# Fitting a nanobody to the helices of an algal TPR protein

A surface that mixes glutamates with leucine, methionine and alanine poses a chemical problem. Covering its greasy side chains is favorable, but covering its carboxylates strips them of water, and a binder must either supply polar partners or stay clear. Our site is such a surface, on the helices of a TPR_REGION domain-containing protein from *Haematococcus lacustris*.

Target sequence: MVGETGDEGSSSQASQEEEELPSYEFRFECAKLLLELDESTETAVEVLQSLVEEDDTNPDVWQLLSLALYSGHQYEEALEAIVRGQSLMRRMRVPKADPHWAGFEELAGAVKDAMGQEAAALGEAGIKGTA

The binder is a nanobody of 120 residues, starting as: QVQLQESGGGLVQAGGSLRLSCAASGRTDDIRVYAWFRQTPGKEREFVAAIYLSVDVELYADSVKGRLTISRGNAKNTVSLQMNVLKPDDTAVYYCAARQRSGNSYYVYWGQGTQVTVSS

Here is the predicted structure of the unmutated complex.
């Protein structure tokens, strides 16, 4: 009885890059570029949402998702992402000097300003609900 | 369809307090935002406060910050506006509004309003 056990685990160079998603980090960098193009904000949101579904422990990704949602006028969703990013940083005990805190706070201010302007405009326009 | 009913308005002396309530009925699923507006005769309707339910974020007009507080009511589908240290300038009809999400669209509903009168 020979025991030539599979030593084929060596991996190989298989390859299927077409079958694998690109790395998490590559996808994050792609999302940044999509936001710079401006016309691709919706795609950037989709990429970033998939990244947080895969791994929700990265404050940089939450911050960029918040920015992408804000740029796409999805203000409630942007605030939700900001709150989740801040909650993550609190659970990680990130020091108060860390610049992500100021980044989230600045973005929250911008989103709330836009929401306030939107809410005030509703009072002027008086949109009717329809069945 | 959503119907909104305000209550709690009335006459109060300056420095006093009132608590307004707004109850939503009908198809209230996916209401994401409640807001209060107010209007004095001859002026445009003015934003007062909003609460965004999914994120529990409260927004206020500068003119009411620190004196008025929006919050969820005790009953389901209700919101309250606690109004403290009231001034004659706060005299207005107060309207509840709700914003409901349906797919990628939003619908806004308004109540009939409740009068708040603050006397000197």
């Amino acid at each position: 009885m020979v025991g030539e056990t599979g030593d084929e685990g060596s991996s190989s160079q298989a390859s299927q890059e077409e079958e694998e998603l690109p790395s998490y980090e590559f996808r994050f960098e792609c999302a940044k570029l999509l936001l710079e193009l401006d016309e691709s904000t919706e795609t950037a949101v989709e990429v970033l949402q998939s990244l947080v579904e895969e791994d929700d422990t990265n404050p940089d990704v939450w911050q960029l998702l918040s920015l992408a949602l804000y740029s796409g006028h999805q203000y409630e969703e942007a605030l939700e992402a900001i709150v989740r990013g801040q909650s993550l940083m609190r659970r990680m005990r990130v020091p108060k000097a860390d610049p992500h805190w100021a980044g989230f706070e600045e973005l929250a201010g911008a989103v709330k300003d836009a929401m306030g302007q939107e809410a005030a405009a509703l009072g002027e326009a008086g949109i009717k609900g329809t069945a | 369809q959503v119907q909104l009913q305000e209550s709690g308005g009335g006459l109060v002396q300056a420095g006093g307090s009132l608590r307004l309530s707004c109850a939503a009925s009908g198809r209230t699923d996916d209401i994401r935002v409640y807001a209060w507006f107010r209007q004095t005769p001859g002026k445009e309707r003015e934003f007062v406060a909003a609460i965004y339910l999914s994120v529990d974020v409260e927004l206020y007009a500068d003119s009411v910050k620190g004196r008025l507080t929006i919050s969820r009511g005790n009953a389901k589908n209700t919101v309250s506006l606690q109004m403290n240290v009231l001034k004659p300038d706060d005299t207005a009809v107060y309207y509840c509004a709700a914003r409901q999400r349906s797919g990628n669209s939003y619908y806004v509903y308004w109540g009939q309003g409740t009068q708040v009168t603050v006397s000197s």

Every structure and binding effect here is computed rather than measured. Each design makes one mutation in the parent sequence, meaning the best so far.

At the outset, the binder's CDR2 residues Y52, V55, V57 and L59 lie against target E76, L79, E80, K112 and M115. Binder R32, R99 and R101 form salt bridges with target E76, E118 and E77, respectively. Framework residues F37, F47 and W110 cover target A119, A120 and G123.

## R101K

Does R101K compromise recognition of the target? No, predicted recognition is about the same, and the parent sequence stays. In CDR3, the arginine's salt bridge with target E77 gives way to a glancing lysine contact, suggesting that this bridge contributes little.

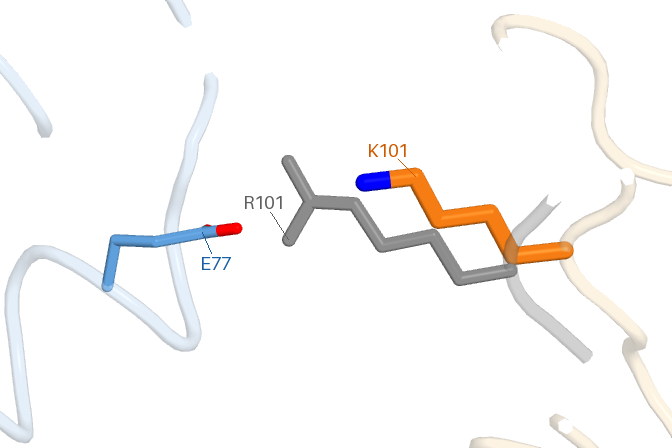
R101K beside target E77, with the old side chain gray, the new one orange and target residues blue. Here and below, any dashes link polar atoms that lie close in one sampled model; a bond that most other predictions lack is treated as absent in the text.

## V57L

Is binding preserved in the V57L variant? No, it is predicted to weaken. The CDR2 valine rests against target L79, whereas the leucine variant cannot be placed reliably on the target. Both residues are hydrophobic, so size or shape may be the difficulty.

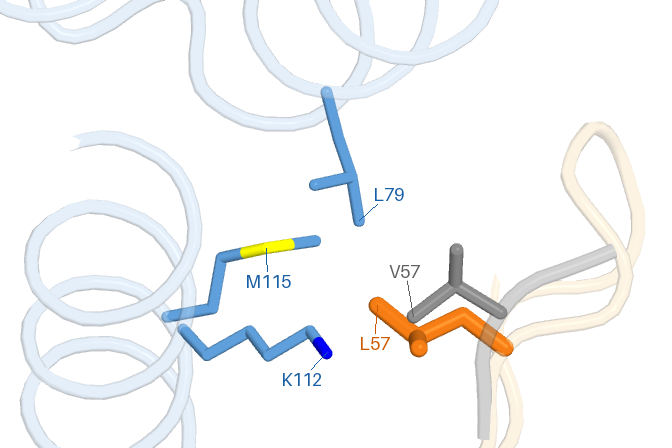
V57L with target L79, K112 and M115.

## V55Y

Is it true that V55Y binds more poorly than the parent sequence? Yes, according to the prediction. Valine fits against target L79 and E80, and with tyrosine no dependable binding arrangement emerges. The large ring may not suit that space.

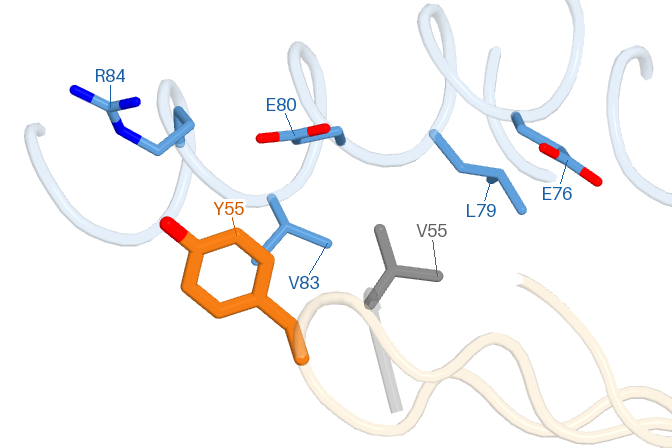
V55Y with target E76, L79, E80, V83 and R84.

## S54T

Suppose S54T is introduced: is binding predicted to drop? No, it stays about level, and the mutation is not kept. The CDR2 serine only grazes target E76 and E80. Threonine makes a hydrogen bond to E76, which may merely replace one to water.

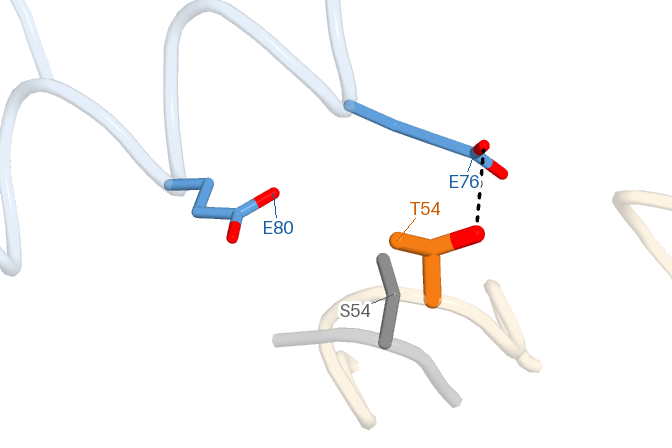
S54T with target E76 and E80.

## Y52R

Does Y52R compromise recognition? Yes, modelled recognition suffers. Tyrosine lies against target E76 and M115, while the arginine variant has no well-defined position on the target. A positive charge near glutamates apparently cannot stand in for the ring.

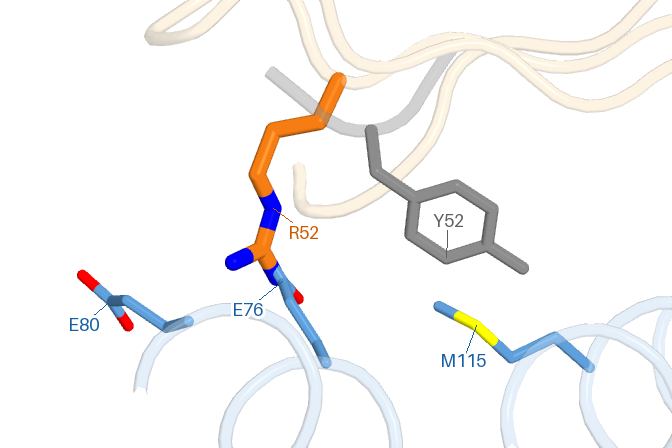
Y52R laid onto the earlier design's pose, with target E76, E80 and M115.

## Y106A

Is binding preserved with Y106A? Yes, predicted binding is essentially preserved, and the parent sequence stands. This CDR3 tyrosine only brushes target E77, so there is probably little to lose. Alanine makes no lasting contact, while binder R99 gains packing against target L122.

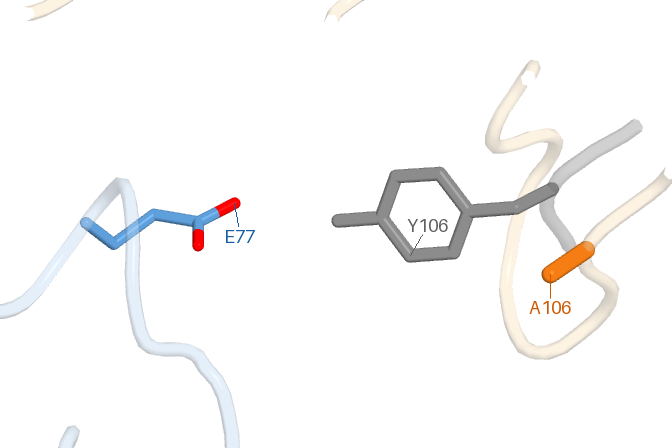
Y106A with target E77.

## S54V

Would the S54V variant bind more poorly than the parent sequence? Yes, it is predicted to. Serine's light contact with target E76 and E80 gives way to an uncertain complex. Threonine is tolerated and has nearly valine's shape, which points to the hydroxyl as the useful feature beside these carboxylates.

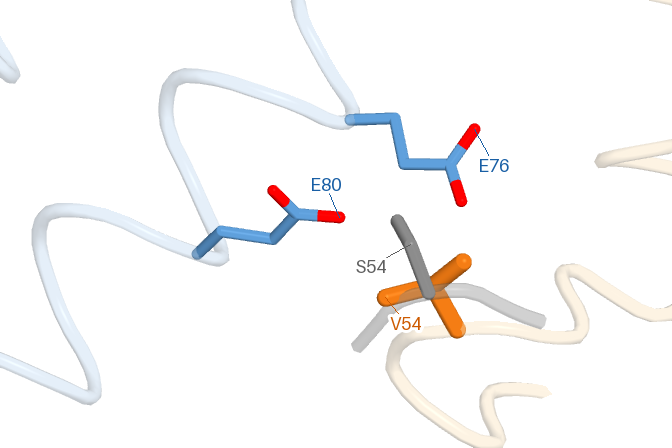
S54V with target E76 and E80.

## V55L

If V55L is introduced, is binding expected to drop? Yes, a drop is predicted. Valine sits against target L79 and E80, but the leucine variant finds no convincing fit. Hydrophobicity alone seems insufficient here.

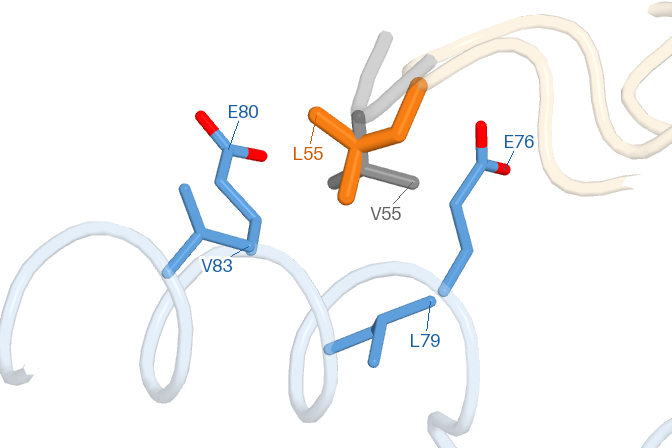
V55L with target E76, L79, E80 and V83.

## Y109V

Does Y109V impair recognition? Yes, computed recognition worsens, and the binder's placement becomes uncertain. This CDR3 tyrosine makes only a marginal contact with target G129, so the contacts do not explain the loss.

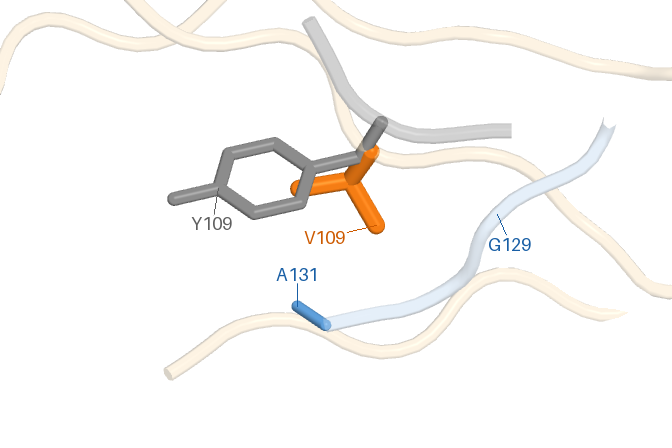
Y109V with target G129 and A131.

## V57S

Does binding hold up in the V57S variant? No, it is predicted to decline. Serine removes the greasy surface that meets target L79, and no reliable complex results. With leucine also unfavorable, this position appears to prefer a compact hydrophobic residue.

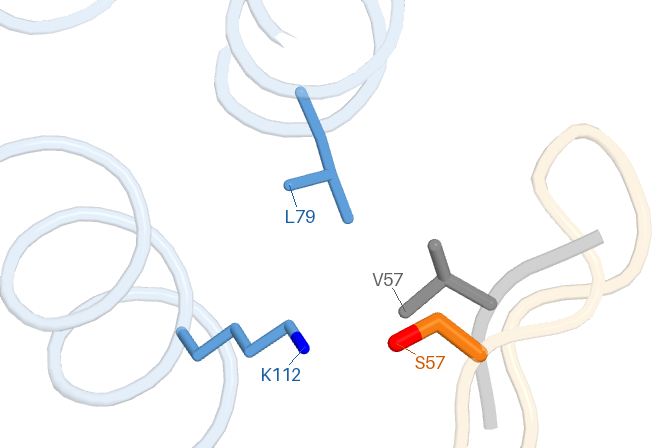
V57S with target L79 and K112.

## V55T

Is V55T a poorer binder than the parent sequence? Yes, in the prediction it is. Threonine swaps a methyl for a hydroxyl where valine meets target L79 and E80, leaving the binding geometry unresolved. Together with the tyrosine and leucine results, this suggests that both small size and nonpolar character matter.

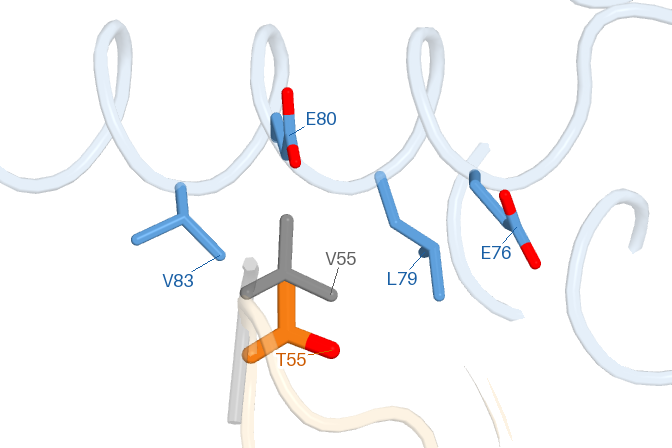
V55T with target E76, L79, E80 and V83.

## Y52L

Assume Y52L is made: does predicted binding fall? Yes, it falls. Tyrosine's contacts with target E76 and M115 give way to a poorly defined complex. Leucine is hydrophobic, but may lack the reach and flat face needed here.

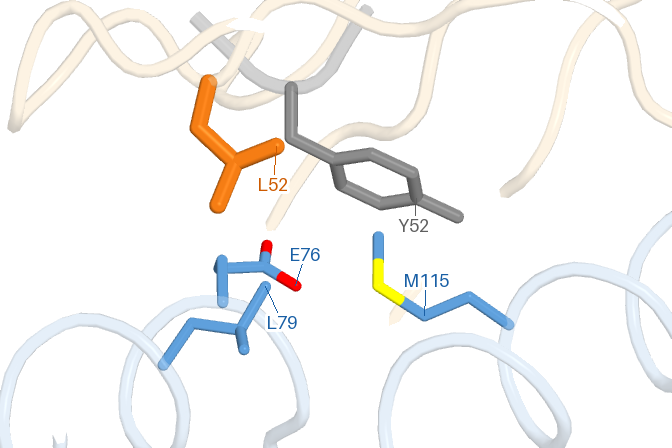
Y52L with target E76, L79 and M115.

## R101H

Does R101H compromise recognition? No, modelled recognition is comparable, and the parent sequence is retained. Histidine trades the salt bridge with target E77 for a hydrogen bond to target E76, while binder V108 loses contact with target L122. Again, the bridge looks dispensable.

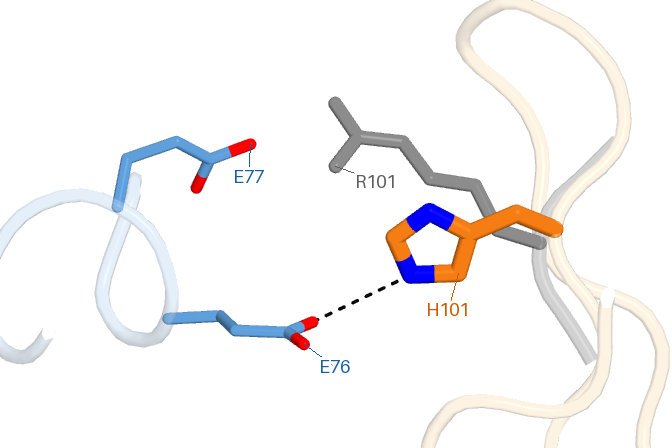
R101H with target E76 and E77.

## L59I

Is binding preserved in the L59I variant? It is predicted to improve, and L59I joins the parent sequence. Isoleucine keeps leucine's contacts with target K112 and M115 and adds target G116. Elsewhere, binder Y52 gains a hydrogen bond to target E118, and binder R101 loses its bridge to target E77.

Glycine leaves a shallow spot on a helix. Isoleucine branches closer to the backbone than leucine does and may fit that spot better.

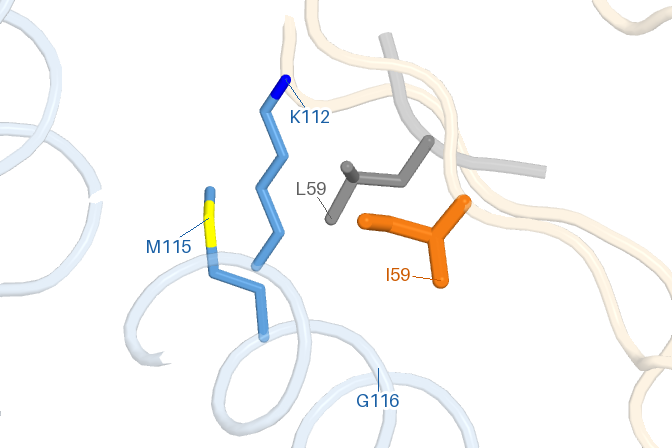
L59I with target K112, M115 and G116.

## Y52I

Is it true that Y52I binds more poorly than the new parent sequence? Yes, computed binding is weaker. Tyrosine now lies against target E76, M115 and A119, and hydrogen bonds to target E118 and the M115 backbone. An isoleucine side chain can make neither bond, and the variant cannot be positioned with confidence. Like arginine and leucine, it lacks the hydroxyl-bearing ring that seems to suit this position.

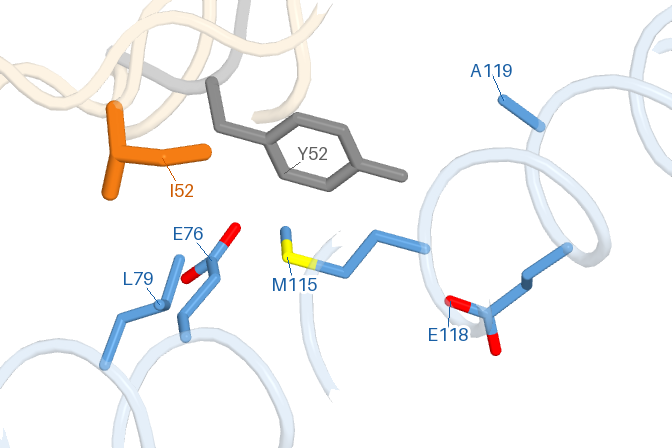
Y52I with target E76, L79, M115, E118 and A119.

## L53P

Suppose L53P is introduced: is binding predicted to drop? No, it is predicted to rise sharply, and the mutation is carried forward. Neither leucine nor proline makes a lasting target contact here. Nearby, binder V57 gains packing against target M115, while binder I59 loses target K112.

These shifts do not readily explain so large a gain. Proline restricts the backbone, so one possibility is that it holds CDR2 in a shape suited to the target.

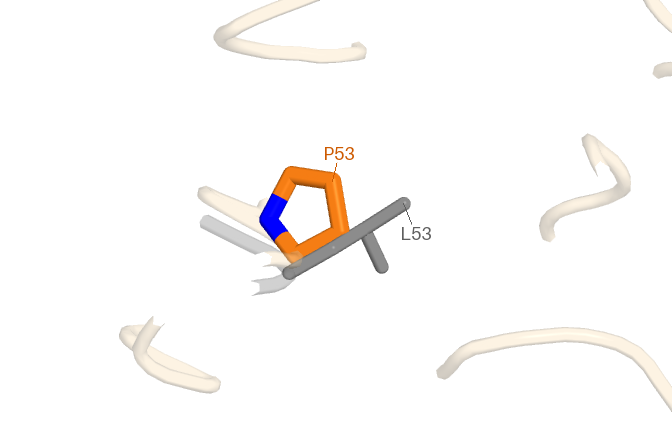
L53P, with no target residue close enough to be drawn.

## R99Q

Does R99Q compromise recognition? No, predicted recognition improves, and the mutation is kept. In CDR3, arginine touches target L122 and E118 and forms a salt bridge with the latter. Glutamine keeps only the L122 contact.

Meanwhile, binder R32 gains a bridge to target E118 and loses one it had acquired with target E77, and binder V108 loses contact with target L122. The target's E118 thus still has a positive partner, perhaps a better placed one.

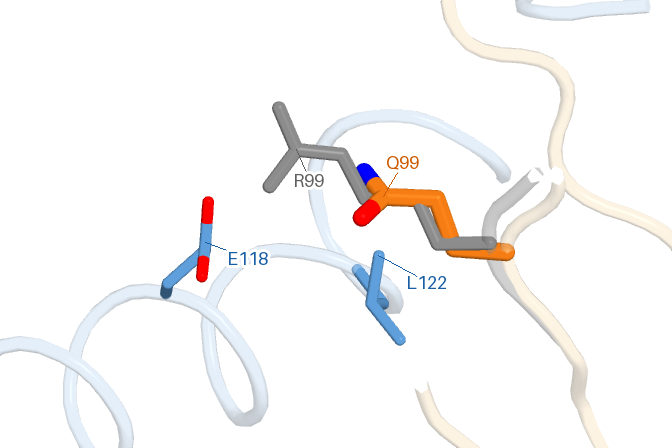
R99Q with target E118 and L122.

## L53P, L59I and R99Q together

The best design carries these three mutations. It is predicted to bind far better than the start, with a confidently modelled interface.

Final sequence: QVQLQESGGGLVQAGGSLRLSCAASGRTDDIRVYAWFRQTPGKEREFVAAIYPSVDVEIYADSVKGRLTISRGNAKNTVSLQMNVLKPDDTAVYYCAAQQRSGNSYYVYWGQGTQVTVSS

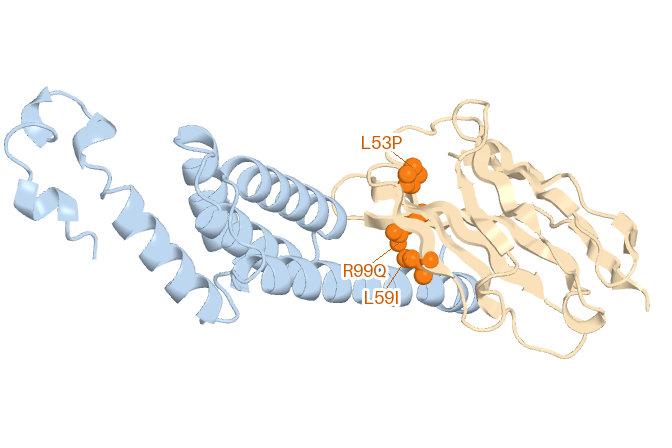
The whole final complex, with the target pale blue, the binder pale orange and the L53P, L59I and R99Q side chains as orange spheres.

## What this target wants

The predictions favor a closely fitted CDR2. Binder position 52 does best as tyrosine, covering target E76 and M115 while hydrogen bonding to E118 and the M115 backbone. Valines suit binder position 55, against target E76, L79 and E80, and position 57, which ends up against target K112 and M115. The loop also favors isoleucine at 59, over target M115 and G116, proline at 53, and a small hydroxyl-bearing residue at 54.

Around this core, binder R32 pairs with target E76 and E118, and binder F37, F47 and W110 cover target A119, A120, L122 and G123, although no mutation tests these four binder residues. Neutral glutamine is favored over arginine at binder position 99, beside target L122, and the salt bridge from binder position 101 appears optional.

In the binder, the predictions argue against larger or polar residues at 55 and 57, valine at 54 or 109, and replacing the tyrosine at 52. Despite the site's many glutamates, they favor close fit and well-placed polar partners over more positive charge.